# Antibody swaps against a transposase zinc-finger domain-containing protein

The surface this antibody covers consists of several strands and a short, mostly acidic loop, with hydrophobic and polar side chains lying close together. It belongs to the transposase IS204/IS1001/IS1096/IS1165 zinc-finger domain-containing protein from Bacillota.

Target sequence: MSNFYYIEEMLSLKEAEVTSLEMLEDKQILHLSIPKKEQCCPHCHTRTSRIKDYRSQTVFIAIVNDLPVYAQFRKRRYSCPACYRTFYPSLSFVQPYQRRSQ

Starting antibody Fv: VH: EVQLVESGGGLVQPGRSLRLSCTASGFSLSSSRMSWVRQAPGKGLEWVAEIVLLGSTIHTEYAESVKGRFTISRDDSKSIVYLQMNSLRTEDTALYYCTRRNSPTPGSPPEWPKKTHVWGKGTTVTVSS VL: DIQMTQSPSSVSASVGDRVTITCRASQSIIDILNWYQQKPGKAPKLLIIAAKKLYSGVPSRFSGSGSGTDFTLTISSLQPEDFASYFCQQDYDYPYTFGGGTKVEME

Predicted structure:
Amino acid sequence: MSNFYYIEEMLSLKEAEVTSLEMLEDKQILHLSIPKKEQCCPHCHTRTSRIKDYRSQTVFIAIVNDLPVYAQFRKRRYSCPACYRTFYPSLSFVQPYQRRSQ
Amino acid sequence: EVQLVESGGGLVQPGRSLRLSCTASGFSLSSSRMSWVRQAPGKGLEWVAEIVLLGSTIHTEYAESVKGRFTISRDDSKSIVYLQMNSLRTEDTALYYCTRRNSPTPGSPPEWPKKTHVWGKGTTVTVSS
Amino acid sequence: DIQMTQSPSSVSASVGDRVTITCRASQSIIDILNWYQQKPGKAPKLLIIAAKKLYSGVPSRFSGSGSGTDFTLTISSLQPEDFASYFCQQDYDYPYTFGGGTKVEME
């Protein structure tokens, strides 16, 4: 899988750890783990580690050897104990609106 | 031959529990992505739950309509996938299919013969008073 | 959740007809879409993966097209065994949702 080096460079592994590669007949899935970290609320700047829930997200990465490669991971929705708002931390390898909530 | 046989369906009252089994033959569960898909009478298909071994970690996912009530699990030594269904509701009434998708390790060739997507015949669950 | 809108819900057709079924995703799924055929009392059978790739053993009269959000299944010359229901499924992101189905009936 020599072409995966470009994907790893694009993902900025500081924010995520590659835990496995799943190879299917129509796609490849790069499974990522996002470490839990204390976050600043973007609304009131209070620090929080409170997790409201998790959501899976799939991000298209590239075509490698004629197969699409996707990153798949669970992201954390944090809750702010001060202002009661929730948020997902920004991830540098995920563009805004990359995934629609359904 | 790759085969999936579902069992454990039946008639149950709302609020009760039922455990479905999917007995697999002709392949290893450790190289498979296994799912449950259901179909209410006269309706379309609904993906319910999925289980797959990724590296050393068992991953499961659930449809929102069943999350918290249903649990998918597997027993590799018996080649059985389970769906434990708790707090059943009338809208859970359906024919439940077990499905298999090949999930080979990197660099492994596809299995031959090329039957990588397989469905069982289903088992019926009826939830009514 | 990615919603899959399938049309028409039914079509009446005769042997030899060209039948076209469409499926629309509520967001881009690139080309990660499957098509299934289901006959009454039977489990679904996979026809097409990745929008366009014919699955093993499927007759060449079946073809798929599309990418992004809009997808089409075509049966170029309907045969007696093709009277069935057809479903699309996106395989891009959890939950892996299905279209509502299209019943192809003999007129």
């Amino acid at each position: 899988m020599s072409n995966f080096y470009y994907i790893e460079e694009m993902l900025s592994l500081k924010e995520a750890e590659v835990t496995s590669l799943e190879m299917l007949e129509d796609k490849q899935i790069l499974h990522l783990s996002i470490p839990k970290k204390e976050q600043c609320c973007p609304h009131c700047h209070t620090r929080t580690s409170r997790i409201k829930d998790y959501r899976s997200q799939t991000v298209f990465i590239a075509i490698v050897n004629d197969l699409p490669v996707y990153a798949q991971f669970r992201k954390r929705r944090y809750s702010c104990p001060a202002c009661y708002r929730t948020f997902y931390p920004s991830l540098s390898f995920v563009q805004p609106y990359q995934r629609r909530s359904q | 031959e790759v085969q999936l046989v579902e069992s454990g369906g039946g008639l149950v009252q709302p609020g009760r529990s039922l455990r479905l089994s999917c007995t697999a033959s002709g392949f290893s569960l450790s190289s498979s992505r296994m799912s449950w898909v259901r179909q209410a009478p006269g309706k379309g298909l609904e993906w319910v739950a999925e289980i797959v071994l990724l590296g050393s970690t068992i991953h499961t996912e659930y449809a929102e309509s069943v999350k918290g009530r249903f649990t998918i699990s597997r027993d590799d030594s018996k080649s059985i996938v389970y769906l434990q269904m708790n707090s059943l509701r009338t809208e859970d009434t359906a024919l439940y299919y077990c499905t298999r998708r090949n999930s080979p390790t990197p660099g492994s060739p596809p299995e031959w013969p090329k039957k990588t997507h397989v469905w069982g015949k289903g088992t019926t669950v009826t939830v009514s008073s | 959740d990615i919603q899959m809108t399938q049309s028409p819900s039914s079509v009446s057709a005769s042997v030899g007809d060209r039948v076209t079924i469409t499926c629309r995703a509520s967001q881009s799924i690139i080309d990660i879409l499957n098509w299934y055929q289901q006959k009454p009392g039977k489990a679904p059978k996979l026809l097409i993966i990745a929008a366009k790739k014919l699955y093993s053993g499927v007759p060449s009269r079946f073809s798929g097209s599309g990418s992004g959000t809009d997808f089409t299944l075509t049966i170029s010359s309907l045969q007696p065994e093709d009277f069935a229901s057809y479903f699309c499924q996106q395989d891009y992101d959890y939950p892996y949702t299905f279209g509502g189905g299209t019943k192809v009936e003999m007129e």

All structures and binding effects here are computed predictions, and none is an experimental result. The prefixes H: and L: mark the binder's heavy and light chains, and residues without a prefix belong to the target. Numbering runs sequentially along each chain, following no antibody scheme. Each design is made from, and compared with, the best so far, called the incumbent.

## Design 1: H:R101H + L:Y92V

H:Arg101, in CDR-H3, rests on Leu24 and forms a salt bridge with Asp26, close to the like-charged Lys27. L:Tyr92, in CDR-L3, touches Thr58 and Tyr70 and has a backbone hydrogen bond with Thr58. Predicted binding is weaker, so the starting design remains the incumbent. No reliable pose emerges, and the two swaps' effects cannot be separated.

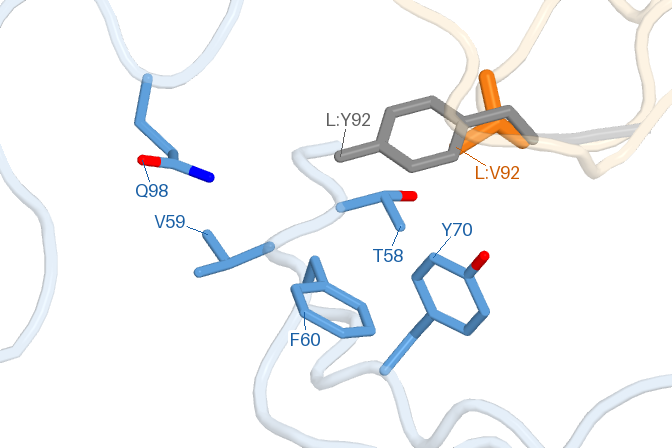
L:Y92V is overlaid on the earlier pose near Thr58, Phe60 and Tyr70, with the old side chain gray, the new one orange and target residues blue. Throughout, dashed lines are the polar contacts of just the one model drawn; the text goes by what most predictions agree on, which may be fewer bonds.

## Design 2: H:R33H

In CDR-H1, H:Arg33 makes a salt bridge with Glu22. The predicted effect of histidine here is negative. Its contacts are uncertain, but a shorter, mostly neutral side chain probably cannot maintain that charge pair.

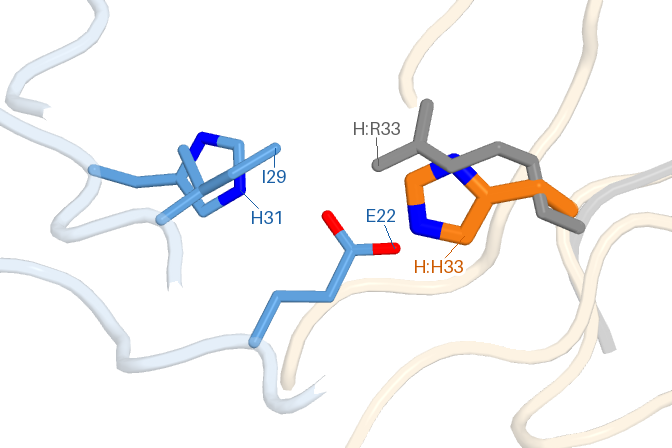
H:R33H is laid onto the earlier pose beside Glu22, Ile29 and His31.

## Design 3: L:Y94F

This swap removes the hydroxyl from L:Tyr94, a CDR-L3 residue lying against Gln72. Predicted binding weakens, and the variant cannot be placed with confidence. The hydroxyl may suit its polar neighbor, though the original contact alone does not explain the loss.

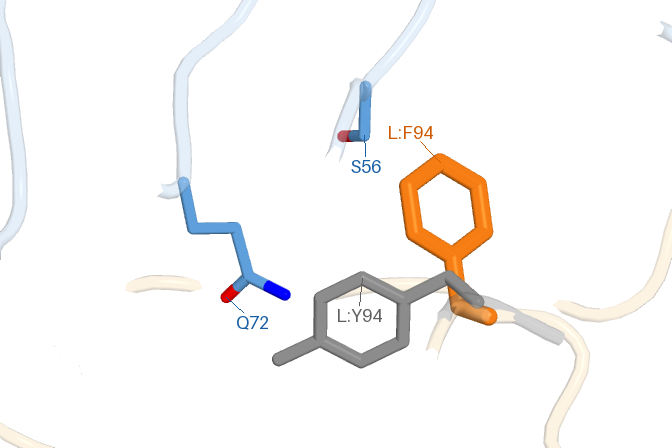
L:Y94F appears on the earlier pose with Ser56 and Gln72.

## Design 4: H:P106S

H:Pro106 in CDR-H3 sits against Leu21 and Met23. Serine has a negative predicted effect. There is no dependable pose to inspect, but a small polar residue plausibly fits these hydrophobic neighbors less well and leaves the loop more flexible.

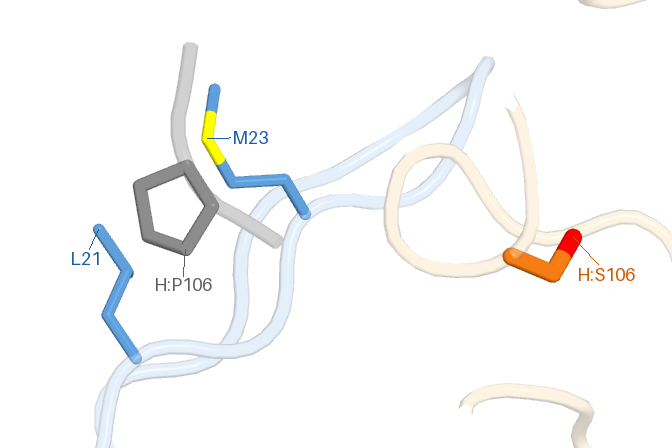
H:P106S is superimposed on the earlier pose next to Leu21 and Met23.

## Design 5: L:I49H

The framework residue L:Ile49 leans against Asp26. With histidine, predicted binding is weaker. The new arrangement is unresolved, although a flat, polar ring may fit here less well than an aliphatic side chain.

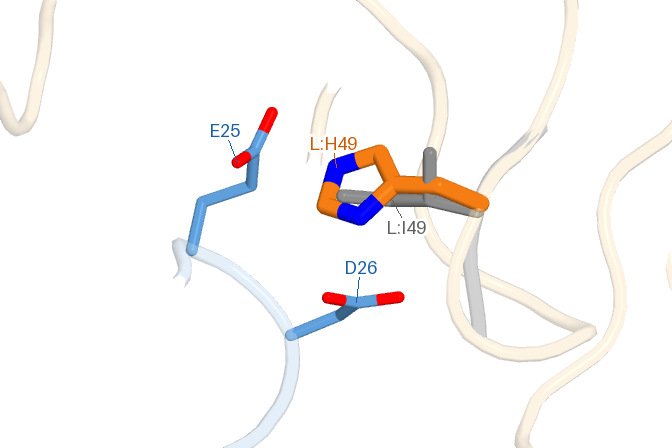
L:I49H is overlaid on the earlier pose by Glu25 and Asp26.

## Design 6: L:Y92E

Glutamate replaces L:Tyr92, which contacts Thr58 and Tyr70. The predicted effect is negative, with no trustworthy pose. One possible reason is the cost of taking a carboxylate out of water to lie against uncharged residues.

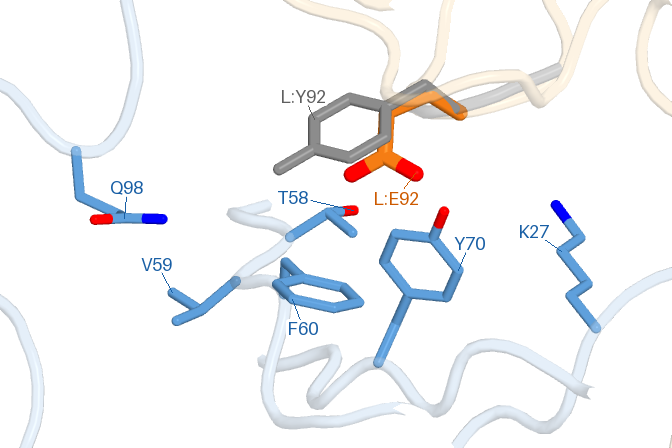
L:Y92E is set on the earlier pose among Lys27, Thr58, Phe60 and Tyr70.

## Design 7: H:R101I

H:Arg101, the partner of Leu24 and Asp26, becomes isoleucine. Predicted binding is weaker, and the binder's placement is unclear. Isoleucine cannot form a salt bridge, which suggests that pairing with Asp26 is worth more than relieving any repulsion from Lys27.

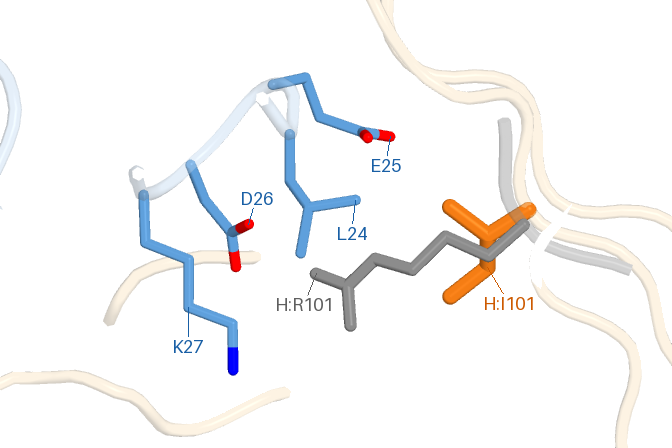
H:R101I is laid onto the earlier pose along Leu24, Glu25, Asp26 and Lys27.

## Design 8: L:N34D + L:K53Q

L:Asn34 in CDR-L1 only grazes Asp26, as L:Lys53 in CDR-L2 does Leu67. Together the swaps have a negative predicted effect, leaving the starting design as incumbent. New contacts cannot be assigned. Both swaps make the binder more negative, which may be unfavorable near an acidic loop, but neither is tested alone.

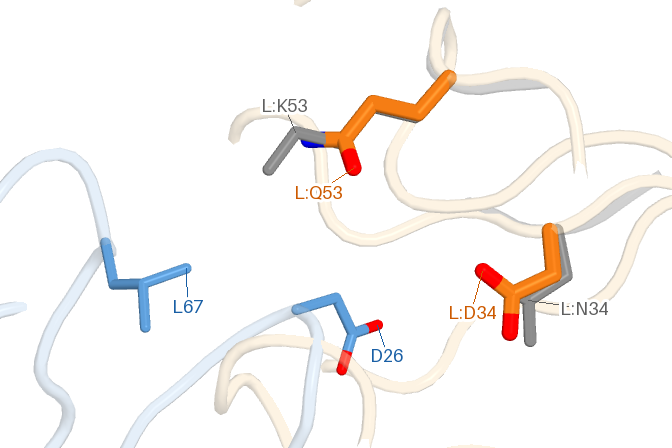
L:N34D + L:K53Q are shown on the earlier pose with Asp26 and Leu67.

## Design 9: H:P104R

H:Pro104 in CDR-H3 makes only glancing contact with Met23. Predicted binding is stronger with arginine, and this design becomes the incumbent.

H:Arg104 lies against Met23, and their backbones form a hydrogen bond, while H:Pro106 loses its Met23 contact. Proline has no backbone NH and restricts loop shape, so replacing it may permit the bond. Arginine's long side chain probably adds useful packing.

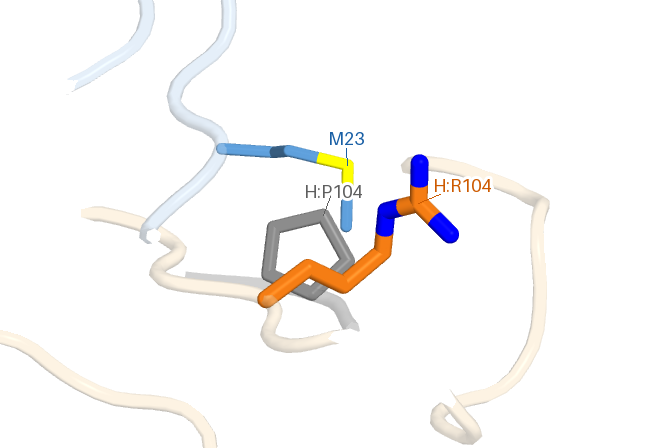
H:P104R is shown beside Met23.

## Design 10: L:I32F

In CDR-L1, L:Ile32 touches Tyr70. The predicted effect of phenylalanine is positive, and the swap is carried forward.

The ring reaches Lys27, Ile29 and Thr58 as well as Tyr70. The pose shifts, bringing H:Pro106 against Met23 and L:Ile49 against Asp26. Framework residues H:Thr60 and H:Glu61 lose their polar links to Arg74, and H:Glu61 loses its hydrogen bond to Ser56. The broader packing apparently outweighs those losses.

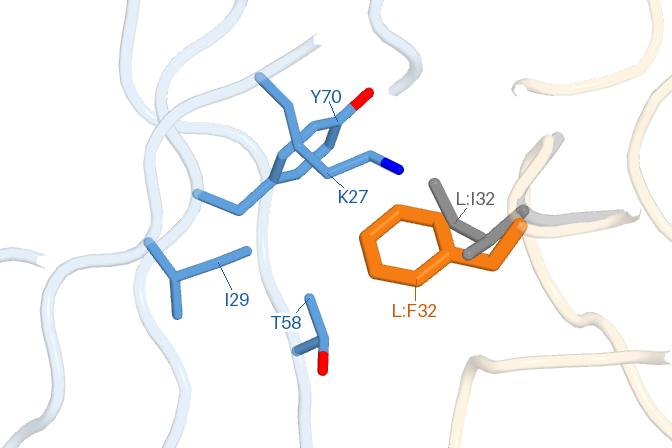
L:I32F is shown with Lys27, Ile29, Thr58 and Tyr70, the old binder laid onto the new pose.

## Design 11: H:W112G + L:Y92F

H:Trp112 in CDR-H3 has no persistent target contact, and L:Tyr92 now rests on Thr58. Predicted binding is essentially unchanged, so the incumbent stays. H:Gly112 also finds no steady partner, while L:Phe92 keeps the Thr58 contact. Both the tryptophan ring and the tyrosine hydroxyl seem dispensable in this pose, unless their effects cancel.

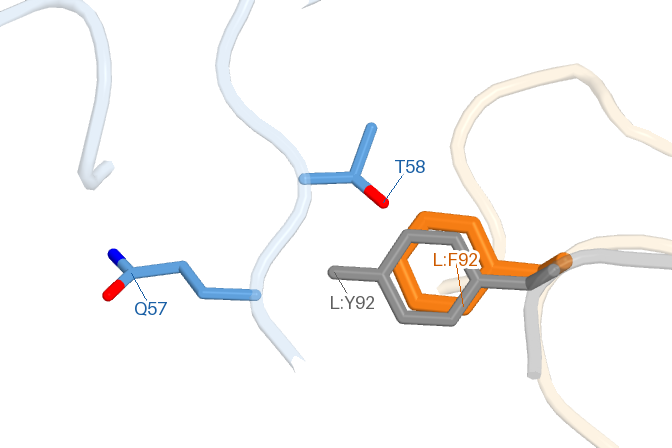
L:Y92F is shown next to Gln57 and Thr58.

## Design 12: H:R104V

H:Arg104 engages Met23 through both packing and a backbone hydrogen bond. Valine makes predicted binding weaker, so arginine stays. The hydrogen bond survives but the packing disappears, suggesting that side-chain reach matters in addition to the backbone.

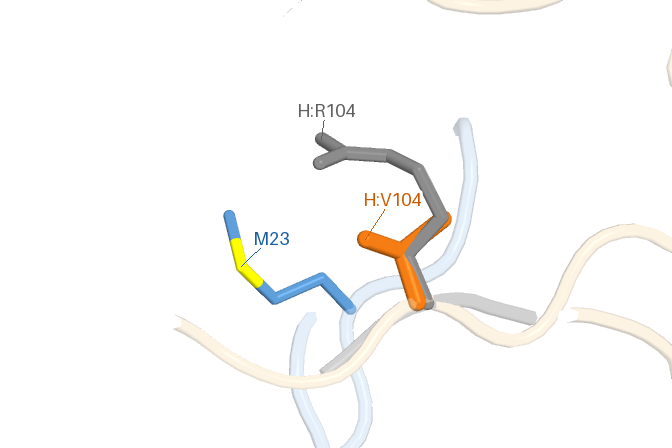
H:R104V is shown with Met23.

## Design 13: L:I49E

In the incumbent, L:Ile49 lies against Glu25 and Asp26. Predicted binding is far weaker with glutamate. No credible pose is found, but repulsion is a likely cause, since the swap would put a carboxylate beside two acidic residues.

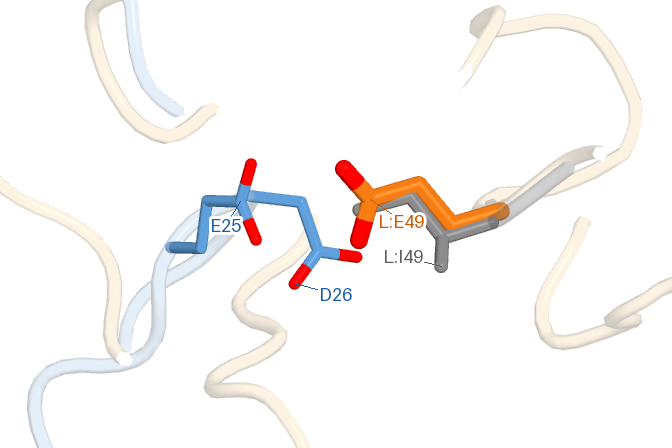
L:I49E is overlaid on the earlier pose near Glu25 and Asp26.

## Design 14: H:H117R + L:Y92I

H:His117 in CDR-H3 now just brushes Glu25, while L:Tyr92 contacts Thr58. The pair has a positive predicted effect, and both swaps enter the incumbent.

H:Arg117 forms a salt bridge with Glu25. L:Ile92 stays against Thr58 and adds a backbone hydrogen bond with Gln72. Nearby, L:Ile30 gains contact with Thr58, and L:Asp93 with Ser56. Better charge pairing and a closer light-chain fit could each contribute, so the credit cannot be assigned to either swap.

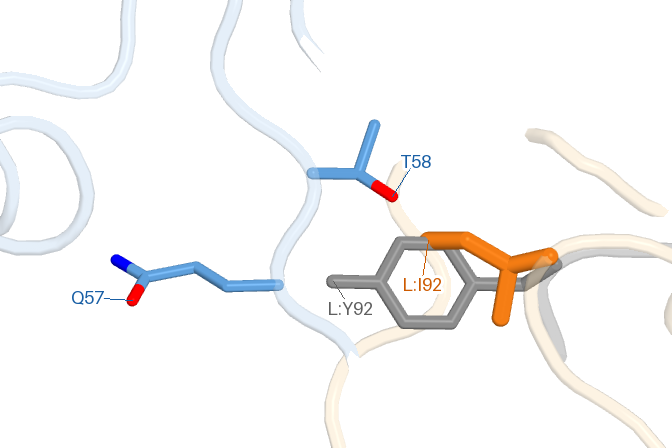
L:Y92I is shown beside Gln57 and Thr58.

## Design 15: H:S103M + H:T116N

In CDR-H3, H:Ser103 touches and hydrogen-bonds to Glu22, and H:Thr116 does the same with Glu25. Predicted binding weakens, and neither swap is kept.

H:Asn116 preserves both interactions, whereas H:Met103 touches Glu22 without a hydrogen bond. Contacts of H:Leu54 with Glu22 and L:Asp93 with Ser56 also disappear. Losing the serine hydroxyl is a plausible cause, though this design does not isolate it.

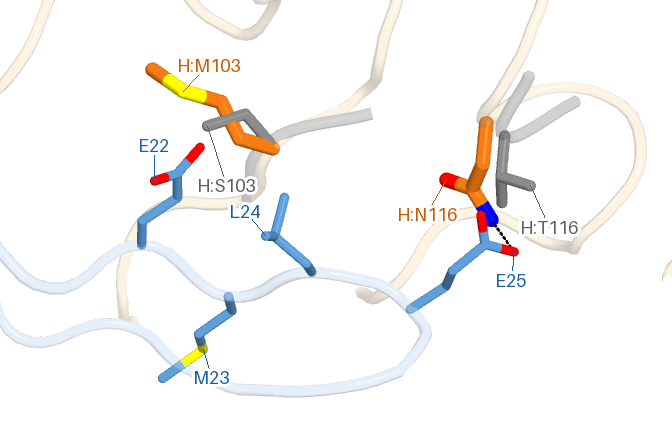
H:S103M + H:T116N are shown along Glu22, Met23, Leu24 and Glu25.

## Design 16: L:I49L

This swap moves the branch point of L:Ile49, the side chain against Glu25 and Asp26. The predicted effect is about neutral, and isoleucine stays. Leucine keeps both contacts, and L:Lys53 gains a hydrogen bond to the Asp26 backbone without evident benefit. Either aliphatic shape seems to fit.

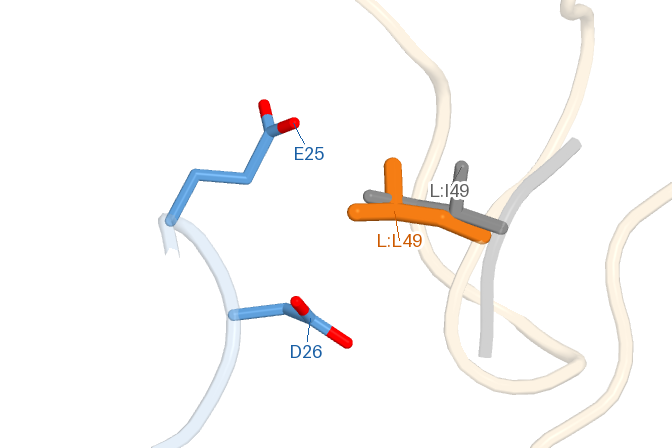
L:I49L is shown with Glu25 and Asp26.

## Design 17: H:R33L + H:S103F

Both residues engage Glu22, H:Arg33 by a salt bridge and H:Ser103 by a hydrogen bond and packing. The predicted effect is strongly negative.

H:Leu33 has no stable contact, and H:Phe103 merely rests on Glu22. The pose shifts: H:Trp112 meets Met23, but H:Leu54 leaves Glu22, and H:Arg101 loses its Asp26 salt bridge and its proximity to Lys27. Depriving Glu22 of both polar partners probably unsettles the wider interface.

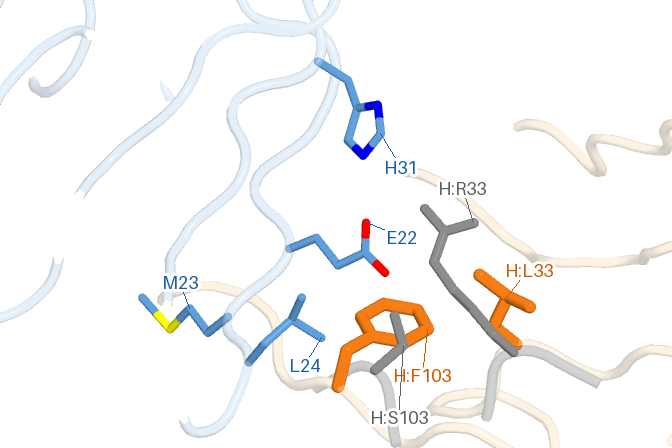
H:R33L + H:S103F are shown near Glu22, Met23, Leu24 and His31.

## Design 18: L:D93N

L:Asp93 in CDR-L3 sits against Ser56. Predicted binding stays about the same with asparagine, and the incumbent is retained. L:Asn93 only skims Ser56 and Thr58, so neither the charge nor the closer contact appears essential.

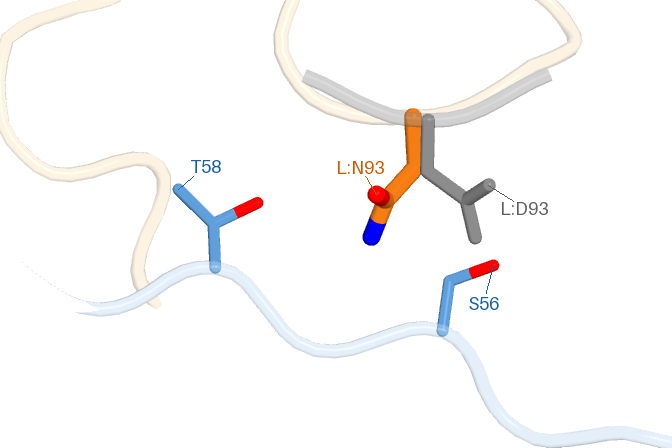
L:D93N is shown beside Ser56 and Thr58.

## The resulting antibody

The best overall is design 14, carrying H:P104R + H:H117R + L:I32F + L:Y92I. Its predicted binding is far stronger than that of the starting design, and its interface is modelled with moderate confidence.

Final sequence: VH: EVQLVESGGGLVQPGRSLRLSCTASGFSLSSSRMSWVRQAPGKGLEWVAEIVLLGSTIHTEYAESVKGRFTISRDDSKSIVYLQMNSLRTEDTALYYCTRRNSRTPGSPPEWPKKTRVWGKGTTVTVSS VL: DIQMTQSPSSVSASVGDRVTITCRASQSIIDFLNWYQQKPGKAPKLLIIAAKKLYSGVPSRFSGSGSGTDFTLTISSLQPEDFASYFCQQDIDYPYTFGGGTKVEME

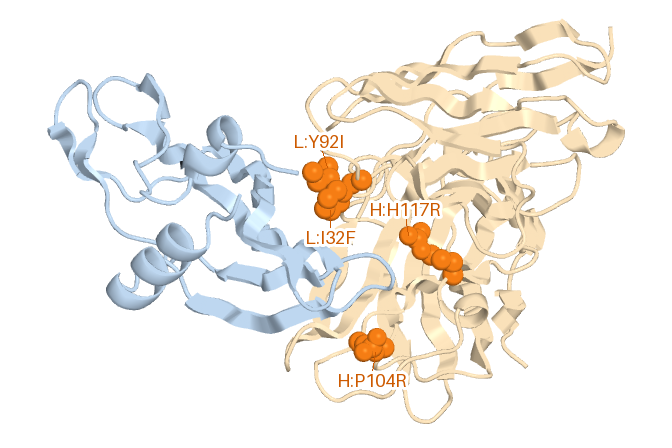
The final complex shows the target in pale blue and the binder in pale orange, with side chains that differ from the start as orange spheres.

## What this target wants from a binder

The predictions favor positive charges and hydrogen-bond donors facing the target's acidic residues. H:Arg33 and H:Ser103 serve Glu22, H:Arg101 pairs with Asp26, and H:Thr116 and H:Arg117 meet Glu25, although the benefit of H:Arg117 is seen only together with L:Ile92.

Around these polar links, they favor close packing. That means an aromatic ring at L:32 spanning Lys27, Ile29, Thr58 and Tyr70, and proline at H:106 against Leu21 and Met23. At H:104 it means a long side chain such as arginine, with a backbone able to bond to Met23. Isoleucine or leucine suits L:49, and tyrosine is preferred to phenylalanine at L:94 in the starting design. At L:92, isoleucine and aromatic residues appear acceptable, while valine remains unresolved. H:112 and L:93 look tolerant of the swaps tried.

The predictions argue against glutamate at L:92, against histidine and especially glutamate at L:49, and against replacing the polar partners of Glu22 or Asp26 with hydrophobic side chains.